# Fitting a helical minibinder to a bacterial HEAT repeat protein

A tryptophan in a loop between two helices is the most distinctive residue of this site on a bacterial HEAT repeat domain-containing protein. A histidine and an aspartate share its loop, and the neighboring helices mix small nonpolar side chains with charged ones. The binder has 73 residues and two helices.

Target sequence: MAARLDWQRLCAVLEDLARRDWLHVDAMVAAYRAVVATVHPALLEERLERSSDPRLRRLALEALKRAVRPKEGWSTELRAKLTAYRSDPSPLVAGAAAYVFLPEG

Starting binder: SLEEAIKTLLLKMKVVRAYIKAQKAILRRKQRLAREPGEDLKEEIKTLKESIKEKEDFLEENRAIEEAANAAQ

Modelled complex:
């Protein structure tokens, strides 16, 4: 019964909510839950990381965390992406990225 | 396609409903706090109600499409 969300449809929804300025703090909680449920988080991350809206980039960071597979951990590519998020001009994004733990960091 | 647009709308409505639910929980808490001496939450409550109303209007604007899509299942 747990339906998984199509990442392309979710991306379109999130982009529309951002355009409407409906991604305030409370909406972000619902958006985080949707990102957790998406089927292909790496593809969602890749689409949202380039957004001009820092709230969408913050959701891309959440998708990045979901794309880390337990067996493989943080690959060189994923670490490079996290480093870029930590340097994001938005405190919303950089602040959140600073608290993402790297086991061998 | 029309089918993909409808599926996108339905997902959007689901996310918006979750957002409204969270906003209403916050509204109820603020209304309770507003009864305490020294609290002045009048503008925050007004802004929150307006925000909820905007999203409820969005849902109402699309209710017929949602009902038709669900009936076609």
């Amino acid at each position: 019964m747990a339906a998984r969300l199509d990442w392309q449809r979710l991306c379109a929804v999130l982009e529309d909510l951002a355009r409407r300025d409906w991604l305030h703090v409370d909406a972000m909680v619902a958006a985080y839950r949707a990102v957790v449920a998406t089927v292909h988080p790496a593809l969602l991350e890749e689409r949202l990381e380039r957004s001009s809206d820092p709230r969408l980039r913050r959701l891309a960071l959440e998708a990045l965390k979901r794309a880390v597979r337990p067996k493989e951990g943080w690959s060189t590519e994923l670490r490079a992406k996290l480093t870029a998020y930590r340097s994001d001009p938005s405190p919303l994004v950089a602040g959140a990225a600073a608290y993402v733990f790297l086991p061998e960091g | 396609s029309l089918e993909e647009a409808i599926k996108t709308l339905l997902l959007k409505m689901k996310v918006v409903r979750a957002y409204i639910k969270a906003q209403k929980a916050i509204l109820r808490r603020k209304q309770r706090l507003a009864r305490e001496p020294g609290e002045d939450l009048k503008e925050e409550i007004k802004t929150l109600k307006e925000s909820i109303k905007e999203k409820e209007d969005f849902l109402e604007e699309n209710r017929a499409i949602e009902e038709a899509a669900n009936a076609a299942q």

All structures here are predicted, and every verdict on binding is computed from them, not measured. Each variant carries one substitution and is compared with the parent, meaning the best design up to that point. The starting binder has no reliable placement on the target.

## The middle of helix 1 and the far end of helix 2

What Y19K does to predicted binding, relative to the starting binder, is reduce it. The substitution trades an aromatic ring in the binder's helix 1 for a flexible, positively charged chain. Neither design settles into a trustworthy pose, so there are no contacts to explain the decline. Y19 stays.

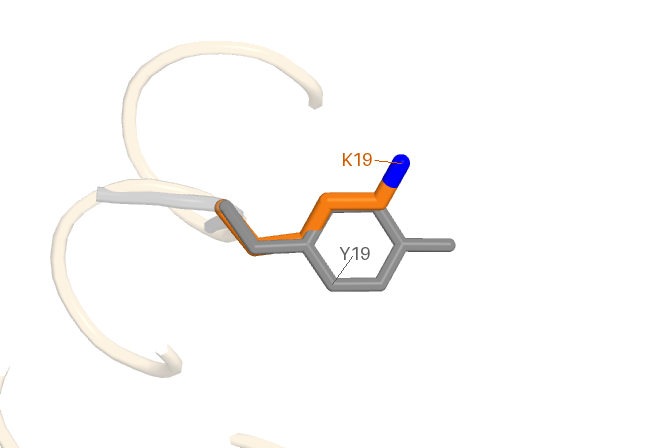
Y19K, with the old binder laid onto the new pose, the old side chain in gray and the new one in orange; target residues, blue in the close-ups, are too distant to be drawn here. Here and below, any dashes link polar atoms that lie close in one sampled model; the text goes by what most predictions agree on, which may be fewer bonds.

Once A18P is made, the binder is predicted to grip the target far more tightly than the parent does. The design now takes up a defined pose, with the proline resting against the target's A31. That small contact seems too little to account for so large a gain. Proline lacks a backbone amide hydrogen and often bends a helix, so it may reshape helix 1 to suit the site, though this is only an inference. The variant becomes the parent.

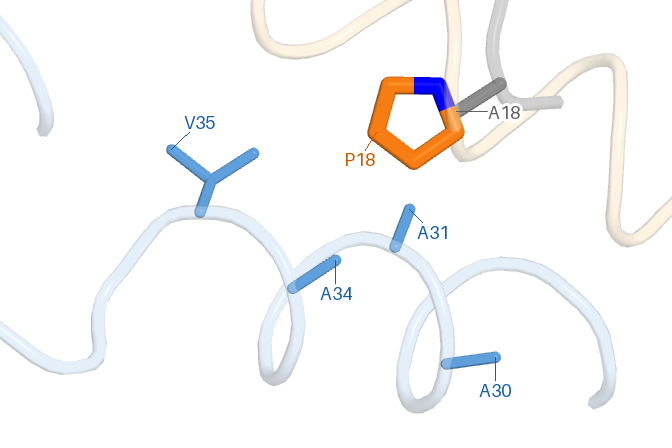
A18P beside the target's A30, A31, A34 and V35.

The computed effect of R63K on binding is neutral. Position 63 lies late in the binder's helix 2, where neither arginine nor lysine makes a lasting contact with the target. Exchanging one positive side chain for another away from the interface plausibly changes little, and the parent keeps R63.

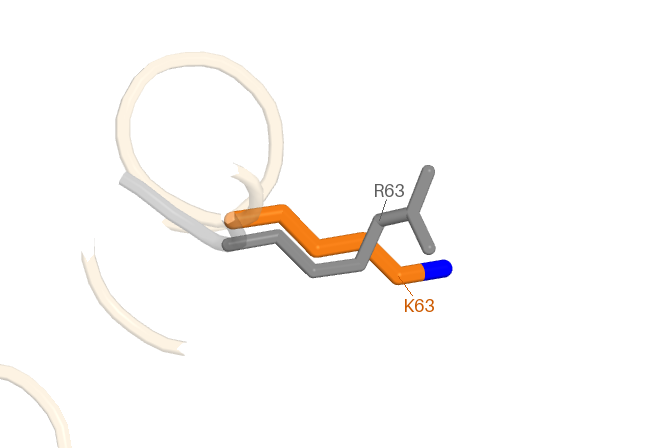
R63K, with no target residue near enough to be drawn.

## Along helix 1, from the target's R9 to D26

For predicted binding to the target, E4Y is detrimental. Near the start of helix 1, the binder's E4 forms a salt bridge with the target's R9, along with a hydrogen bond involving the backbone. Tyrosine lies against R9 but keeps neither interaction. A ring can cover an arginine, yet here that appears to be a poor exchange for an opposite charge. E4 is retained.

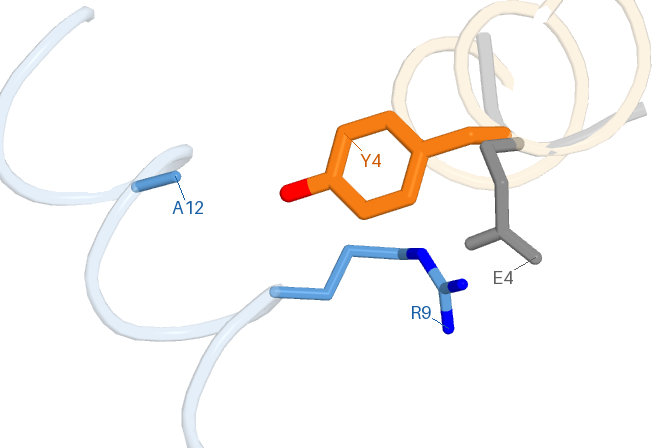
E4Y with the target's R9 and A12.

K12N sharply reduces predicted binding. The parent's K12, in helix 1, lays its hydrocarbon stem over the target's V13 and L17 and forms a salt bridge with D16, although it also sits near the like charge of R20. With asparagine, the binder can no longer be placed with confidence. A short, neutral amide probably supplies neither the nonpolar contact nor the charge pairing, so the lysine stays.

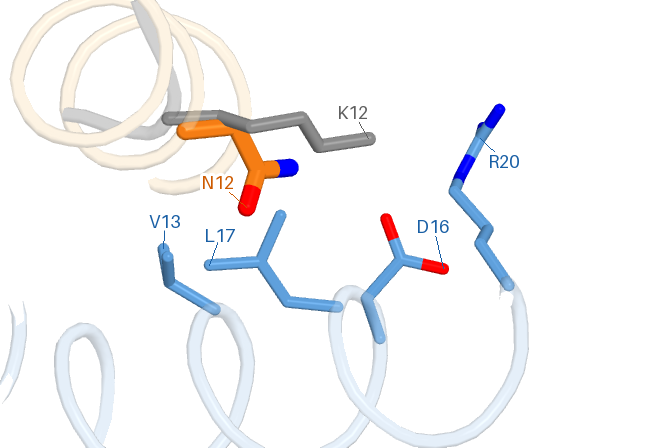
K12N among the target's V13, D16, L17 and R20.

With I26R, the binder is expected to hold the target much more loosely than the parent does. The binder's I26, farther along helix 1, rests on the target's loop residues D26 and A27. Arginine makes a salt bridge with D26, but the pose shifts.

New contacts form between binder K12 and target D16, binder V15 and target L17, and binder A22 and target D26. Meanwhile the binder's E4 and T8 lose their hydrogen bonds to R9, and P18 leaves A31. The new charge pair seems to come at the expense of the fit along the rest of the helix, and I26 is kept.

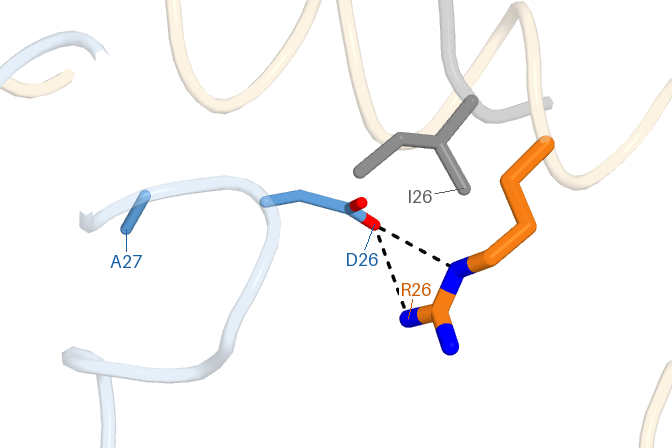
I26R next to the target's D26 and A27.

## Around the target's W22 and D16

The modelled effect of F58R on binding is strongly detrimental. The binder's F58 extends from helix 2 to lie against the target's W22, ring against ring. Arginine can stack on tryptophan in other settings, but this variant has no dependable pose. Loss of the nonpolar ring is a likely cause, and a positive charge near the target's R20 may add to it. F58 remains.

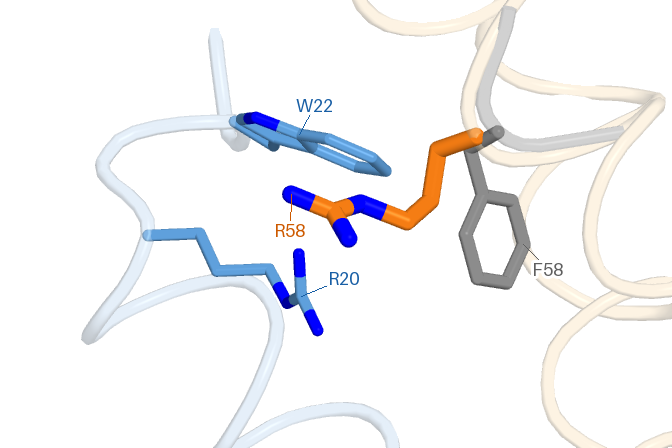
F58R, with the variant laid onto the parent's pose, beside the target's R20 and W22.

K12F is detrimental to predicted binding. Phenylalanine keeps the lysine's contacts with the target's V13 and L17 and also lies against D16, R20 and W22, but it cannot form the salt bridge. Elsewhere, the backbone hydrogen bond between the binder's E4 and R9 disappears, as does the contact of P18 with A31.

Together with K12N, this suggests that nonpolar bulk at position 12 preserves a pose, while the charge pairing with D16 adds something that broader contact cannot replace. The parent keeps K12.

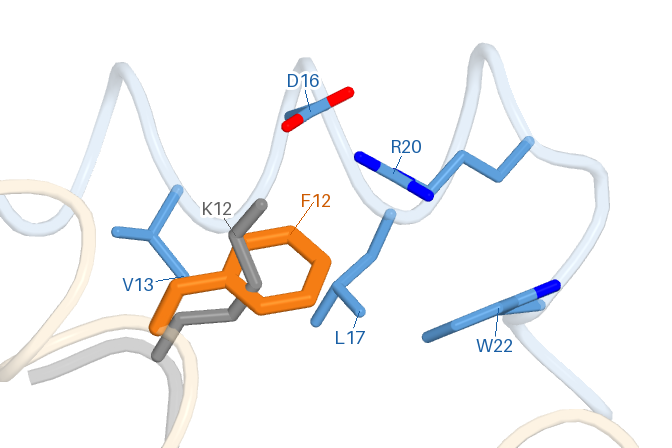
K12F with the target's V13, D16, L17, R20 and W22.

What F58N does to computed binding is reduce it greatly. Asparagine is small and polar, with little surface to offer the target's W22, and the pose again becomes uncertain. Since a neutral side chain also fares badly here, charge alone cannot explain the losses at position 58. The missing aromatic ring is the common factor, and F58 stays.

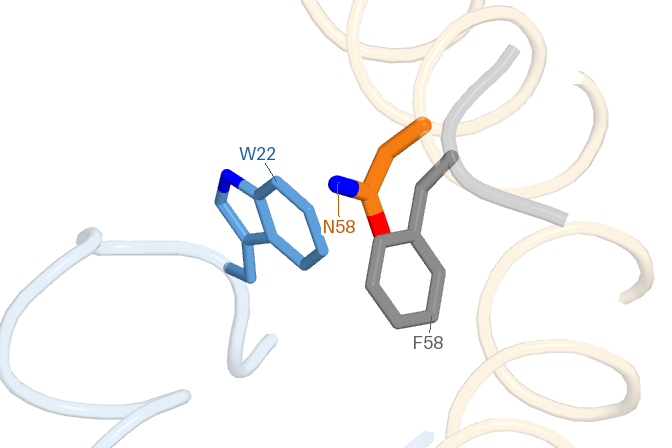
F58N beside the target's W22.

## The target's R9 and the neighboring nonpolar surface

Once T8D is made, the binder's predicted grip is looser than the parent's. The binder's T8, in helix 1, both hydrogen-bonds to the target's R9 and nestles against it. Aspartate replaces these interactions with a salt bridge, and the binder's P18 loses contact with A31. R9 already has an acidic partner in the binder's E4, so another may add less than the threonine's close fit provides. T8 is retained.

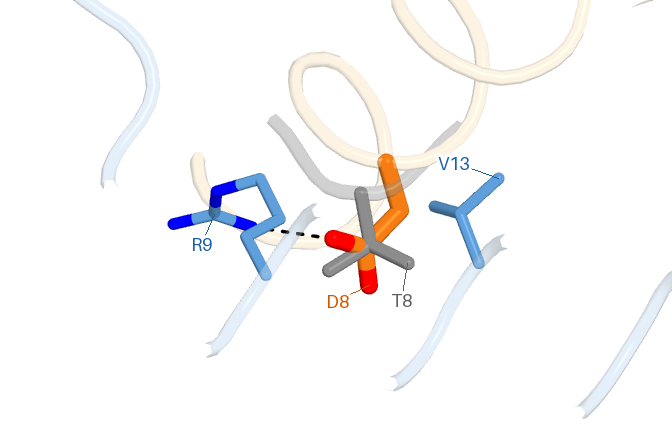
T8D with the target's R9 and V13.

The effect of V15Y on predicted binding is severely detrimental. The binder's V15 sits in helix 1 between the target's V13 and V35, where a compact, branched side chain suits the nonpolar surroundings. The tyrosine variant has no credible pose. Its long ring and hydroxyl probably do not fit where the two proteins approach so closely, and the valine stays.

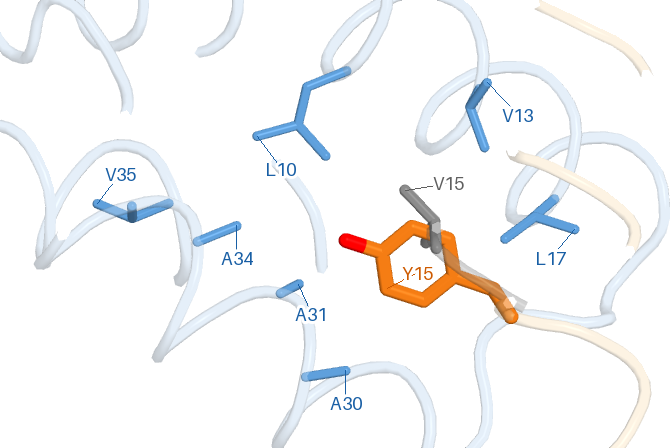
V15Y amid the target's L10, V13, L17, A30, A31, A34 and V35.

For modelled binding, F58Y is detrimental, though less so than the other substitutions at this position. Tyrosine lies against the target's W22 as phenylalanine does, and the pose survives, which supports the need for a ring on this part of helix 2. The binder's I26, however, loses contact with the target's D26. The added hydroxyl may nudge the binder, but the contacts do not show how. F58 is kept.

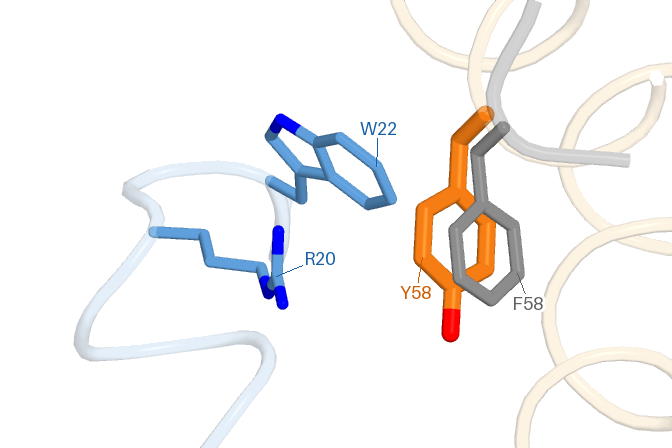
F58Y near the target's R20 and W22.

T8W cuts predicted binding steeply. In place of the threonine's hydrogen bond and snug contact with the target's R9, the binder presents a very large ring system, and it loses its defined pose. Crowding is a reasonable guess. With T8D also falling short, position 8 appears to favor a small, neutral side chain that can hydrogen-bond, and T8 remains.

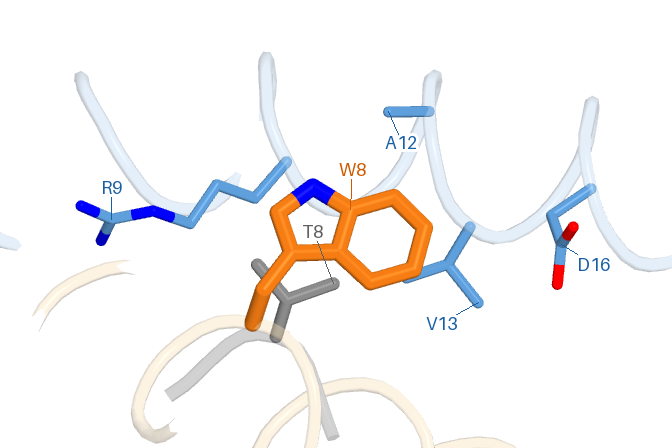
T8W with the target's R9, A12, V13 and D16.

With L11W, the binder is predicted to hold on more loosely than the parent does. The binder's L11, in helix 1, fits against the target's R9, L10 and V13. Tryptophan keeps R9 and L10 and reaches D6 and V39, but gives up V13. The binder's E4 and T8 also lose their hydrogen bonds to R9, and its K12 comes away from L17. The larger side chain seems to unseat its neighbors, so L11 stays.

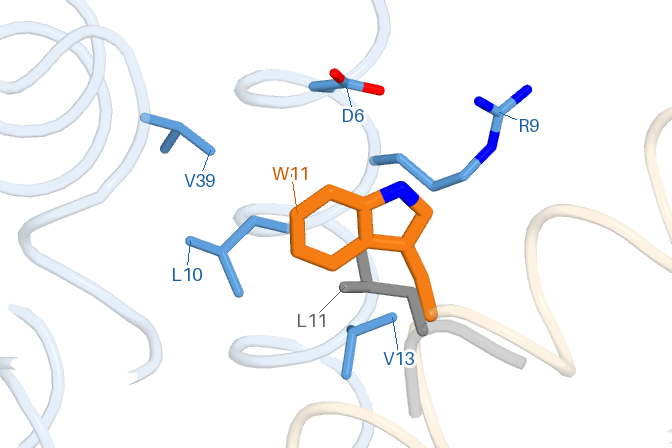
L11W among the target's D6, R9, L10, V13 and V39.

The computed effect of K7W on binding is strongly detrimental. The binder's K7, in helix 1, lies against the target's R9 despite their shared positive charge. Tryptophan removes that repulsion, yet the variant cannot be placed reliably. As at positions 8 and 11, a bulky ring may be hard to accommodate near R9, although the contacts do not establish the cause. K7 is retained.

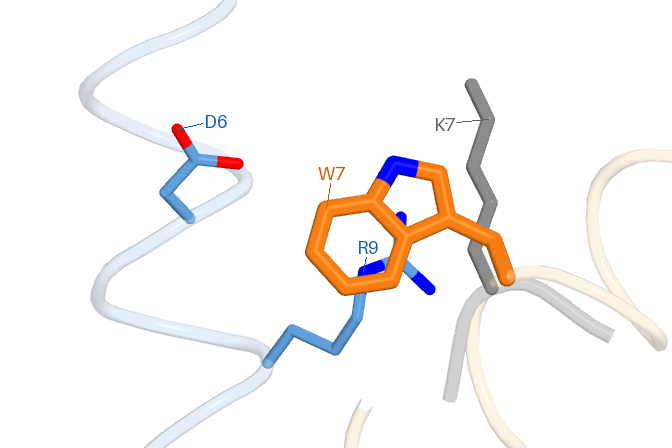
K7W, with the variant laid onto the parent's pose, beside the target's D6 and R9.

## The target's W22 to H24 loop

For predicted binding to the target, Y19I is highly beneficial. In the parent, the binder's Y19 hydrogen-bonds to the backbone of the target's W22 and H24, and presses against W22, L23, H24, A27, M28 and A31. Isoleucine only grazes L17, W22, H24 and A27.

The gains appear at neighboring positions. The binder's V15 now reaches the target's L17, and its Q23 both lies against H24 and hydrogen-bonds to it. The binder's E4 loses its backbone hydrogen bond to R9, and I26 leaves A27. Tyrosine may have been propping the surfaces apart, with the smaller side chain letting them settle together. The earlier Y19K, made before any pose was established, says little about this fit. Y19I joins A18P in the new parent.

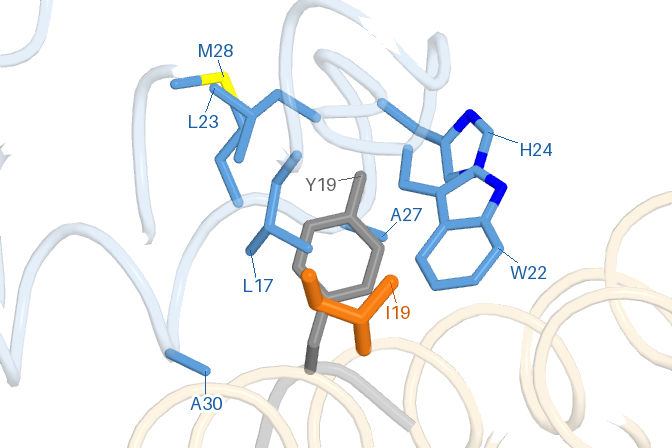
Y19I with the target's L17, W22, L23, H24, A27, M28 and A30.

What K55E does to predicted binding is weaken it greatly. The binder's K55, in helix 2, runs along the target's W22 and hydrogen-bonds to H24. Glutamate still touches W22 but loses that bond. The binder's Q23 also lets go of H24, and its V16 leaves W22.

New contacts of binder I19 with target L23 and A27, and of binder I26 with H24, do not compensate. Lysine's reach and hydrogen-donating tip probably help hold the arrangement around H24 together, and K55 stays.

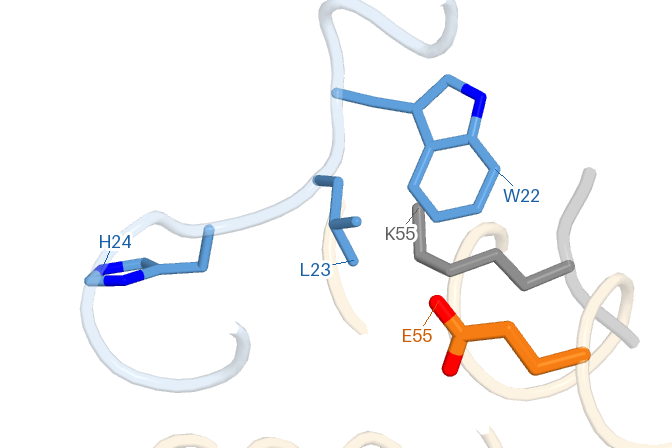
K55E beside the target's W22, L23 and H24.

Once E54R is made, the binder is expected to grip the target about as tightly as the parent does. The binder's E54, in helix 2, hydrogen-bonds to the target's W22 and rests against it, whereas arginine merely brushes it. Giving up that bond and reversing the charge at little cost suggests that this position is peripheral, unlike its neighbor K55. The parent keeps E54.

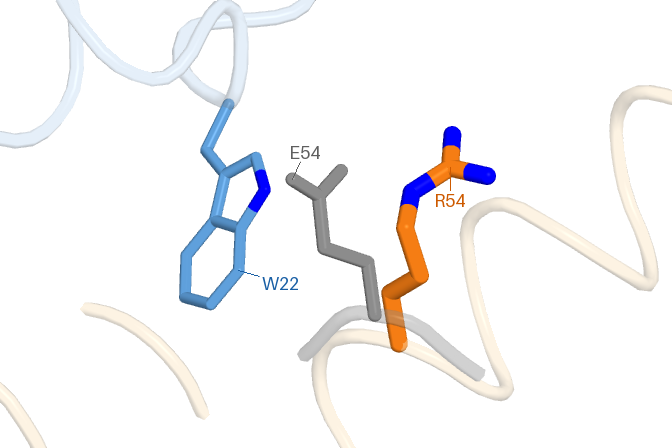
E54R next to the target's W22.

## What this target wants from a binder

The best design overall carries A18P and Y19I. It has a confidently modelled interface and is predicted to bind far better than the starting binder.

Final binder: SLEEAIKTLLLKMKVVRPIIKAQKAILRRKQRLAREPGEDLKEEIKTLKESIKEKEDFLEENRAIEEAANAAQ

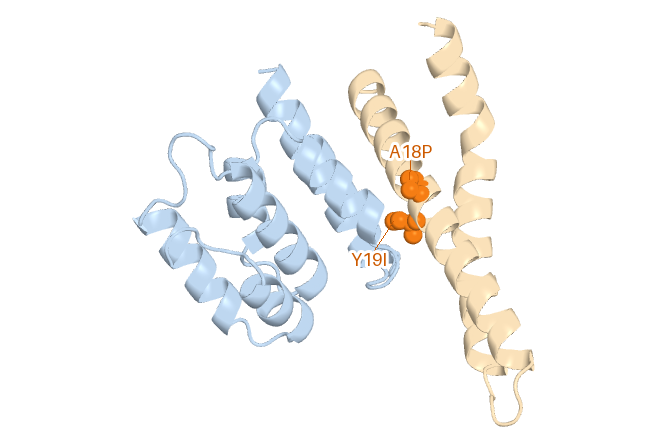
The whole final complex, with the target in pale blue, the binder in pale orange and the side chains that differ from the start as orange spheres.

Along helix 1, the predictions favor modestly sized side chains. The target's R9 takes an acidic partner at binder position 4, with K7 and a small T8 alongside. The binder's L11, V15 and V16 cover the nonpolar strip of target L10, V13 and L17. Position 12 favors lysine, whose stem joins that cover while its tip pairs with D16. Proline at 18 and isoleucine at 19 make little direct contact in the final complex and probably help by letting the rest of the helix fit.

At the target's loop, the predictions favor phenylalanine at binder position 58 against W22, and lysine at 55 spanning W22 and H24. The binder's Q23 and S51 also hydrogen-bond to H24, and A22 rests on A27, though none of these is tested by substitution. Isoleucine is preferred to arginine at position 26, and positions 54 and 63 tolerate the changes tried.

The predictions argue against large aromatic rings at binder positions 4, 7, 8, 11, 12, 15 and 19, against a polar replacement for F58, and against an acid at 55. They also caution against judging a substitution by its own contacts: a new salt bridge at position 8 or 26 comes with weaker predicted binding, while giving up contacts at 19 comes with a large predicted gain.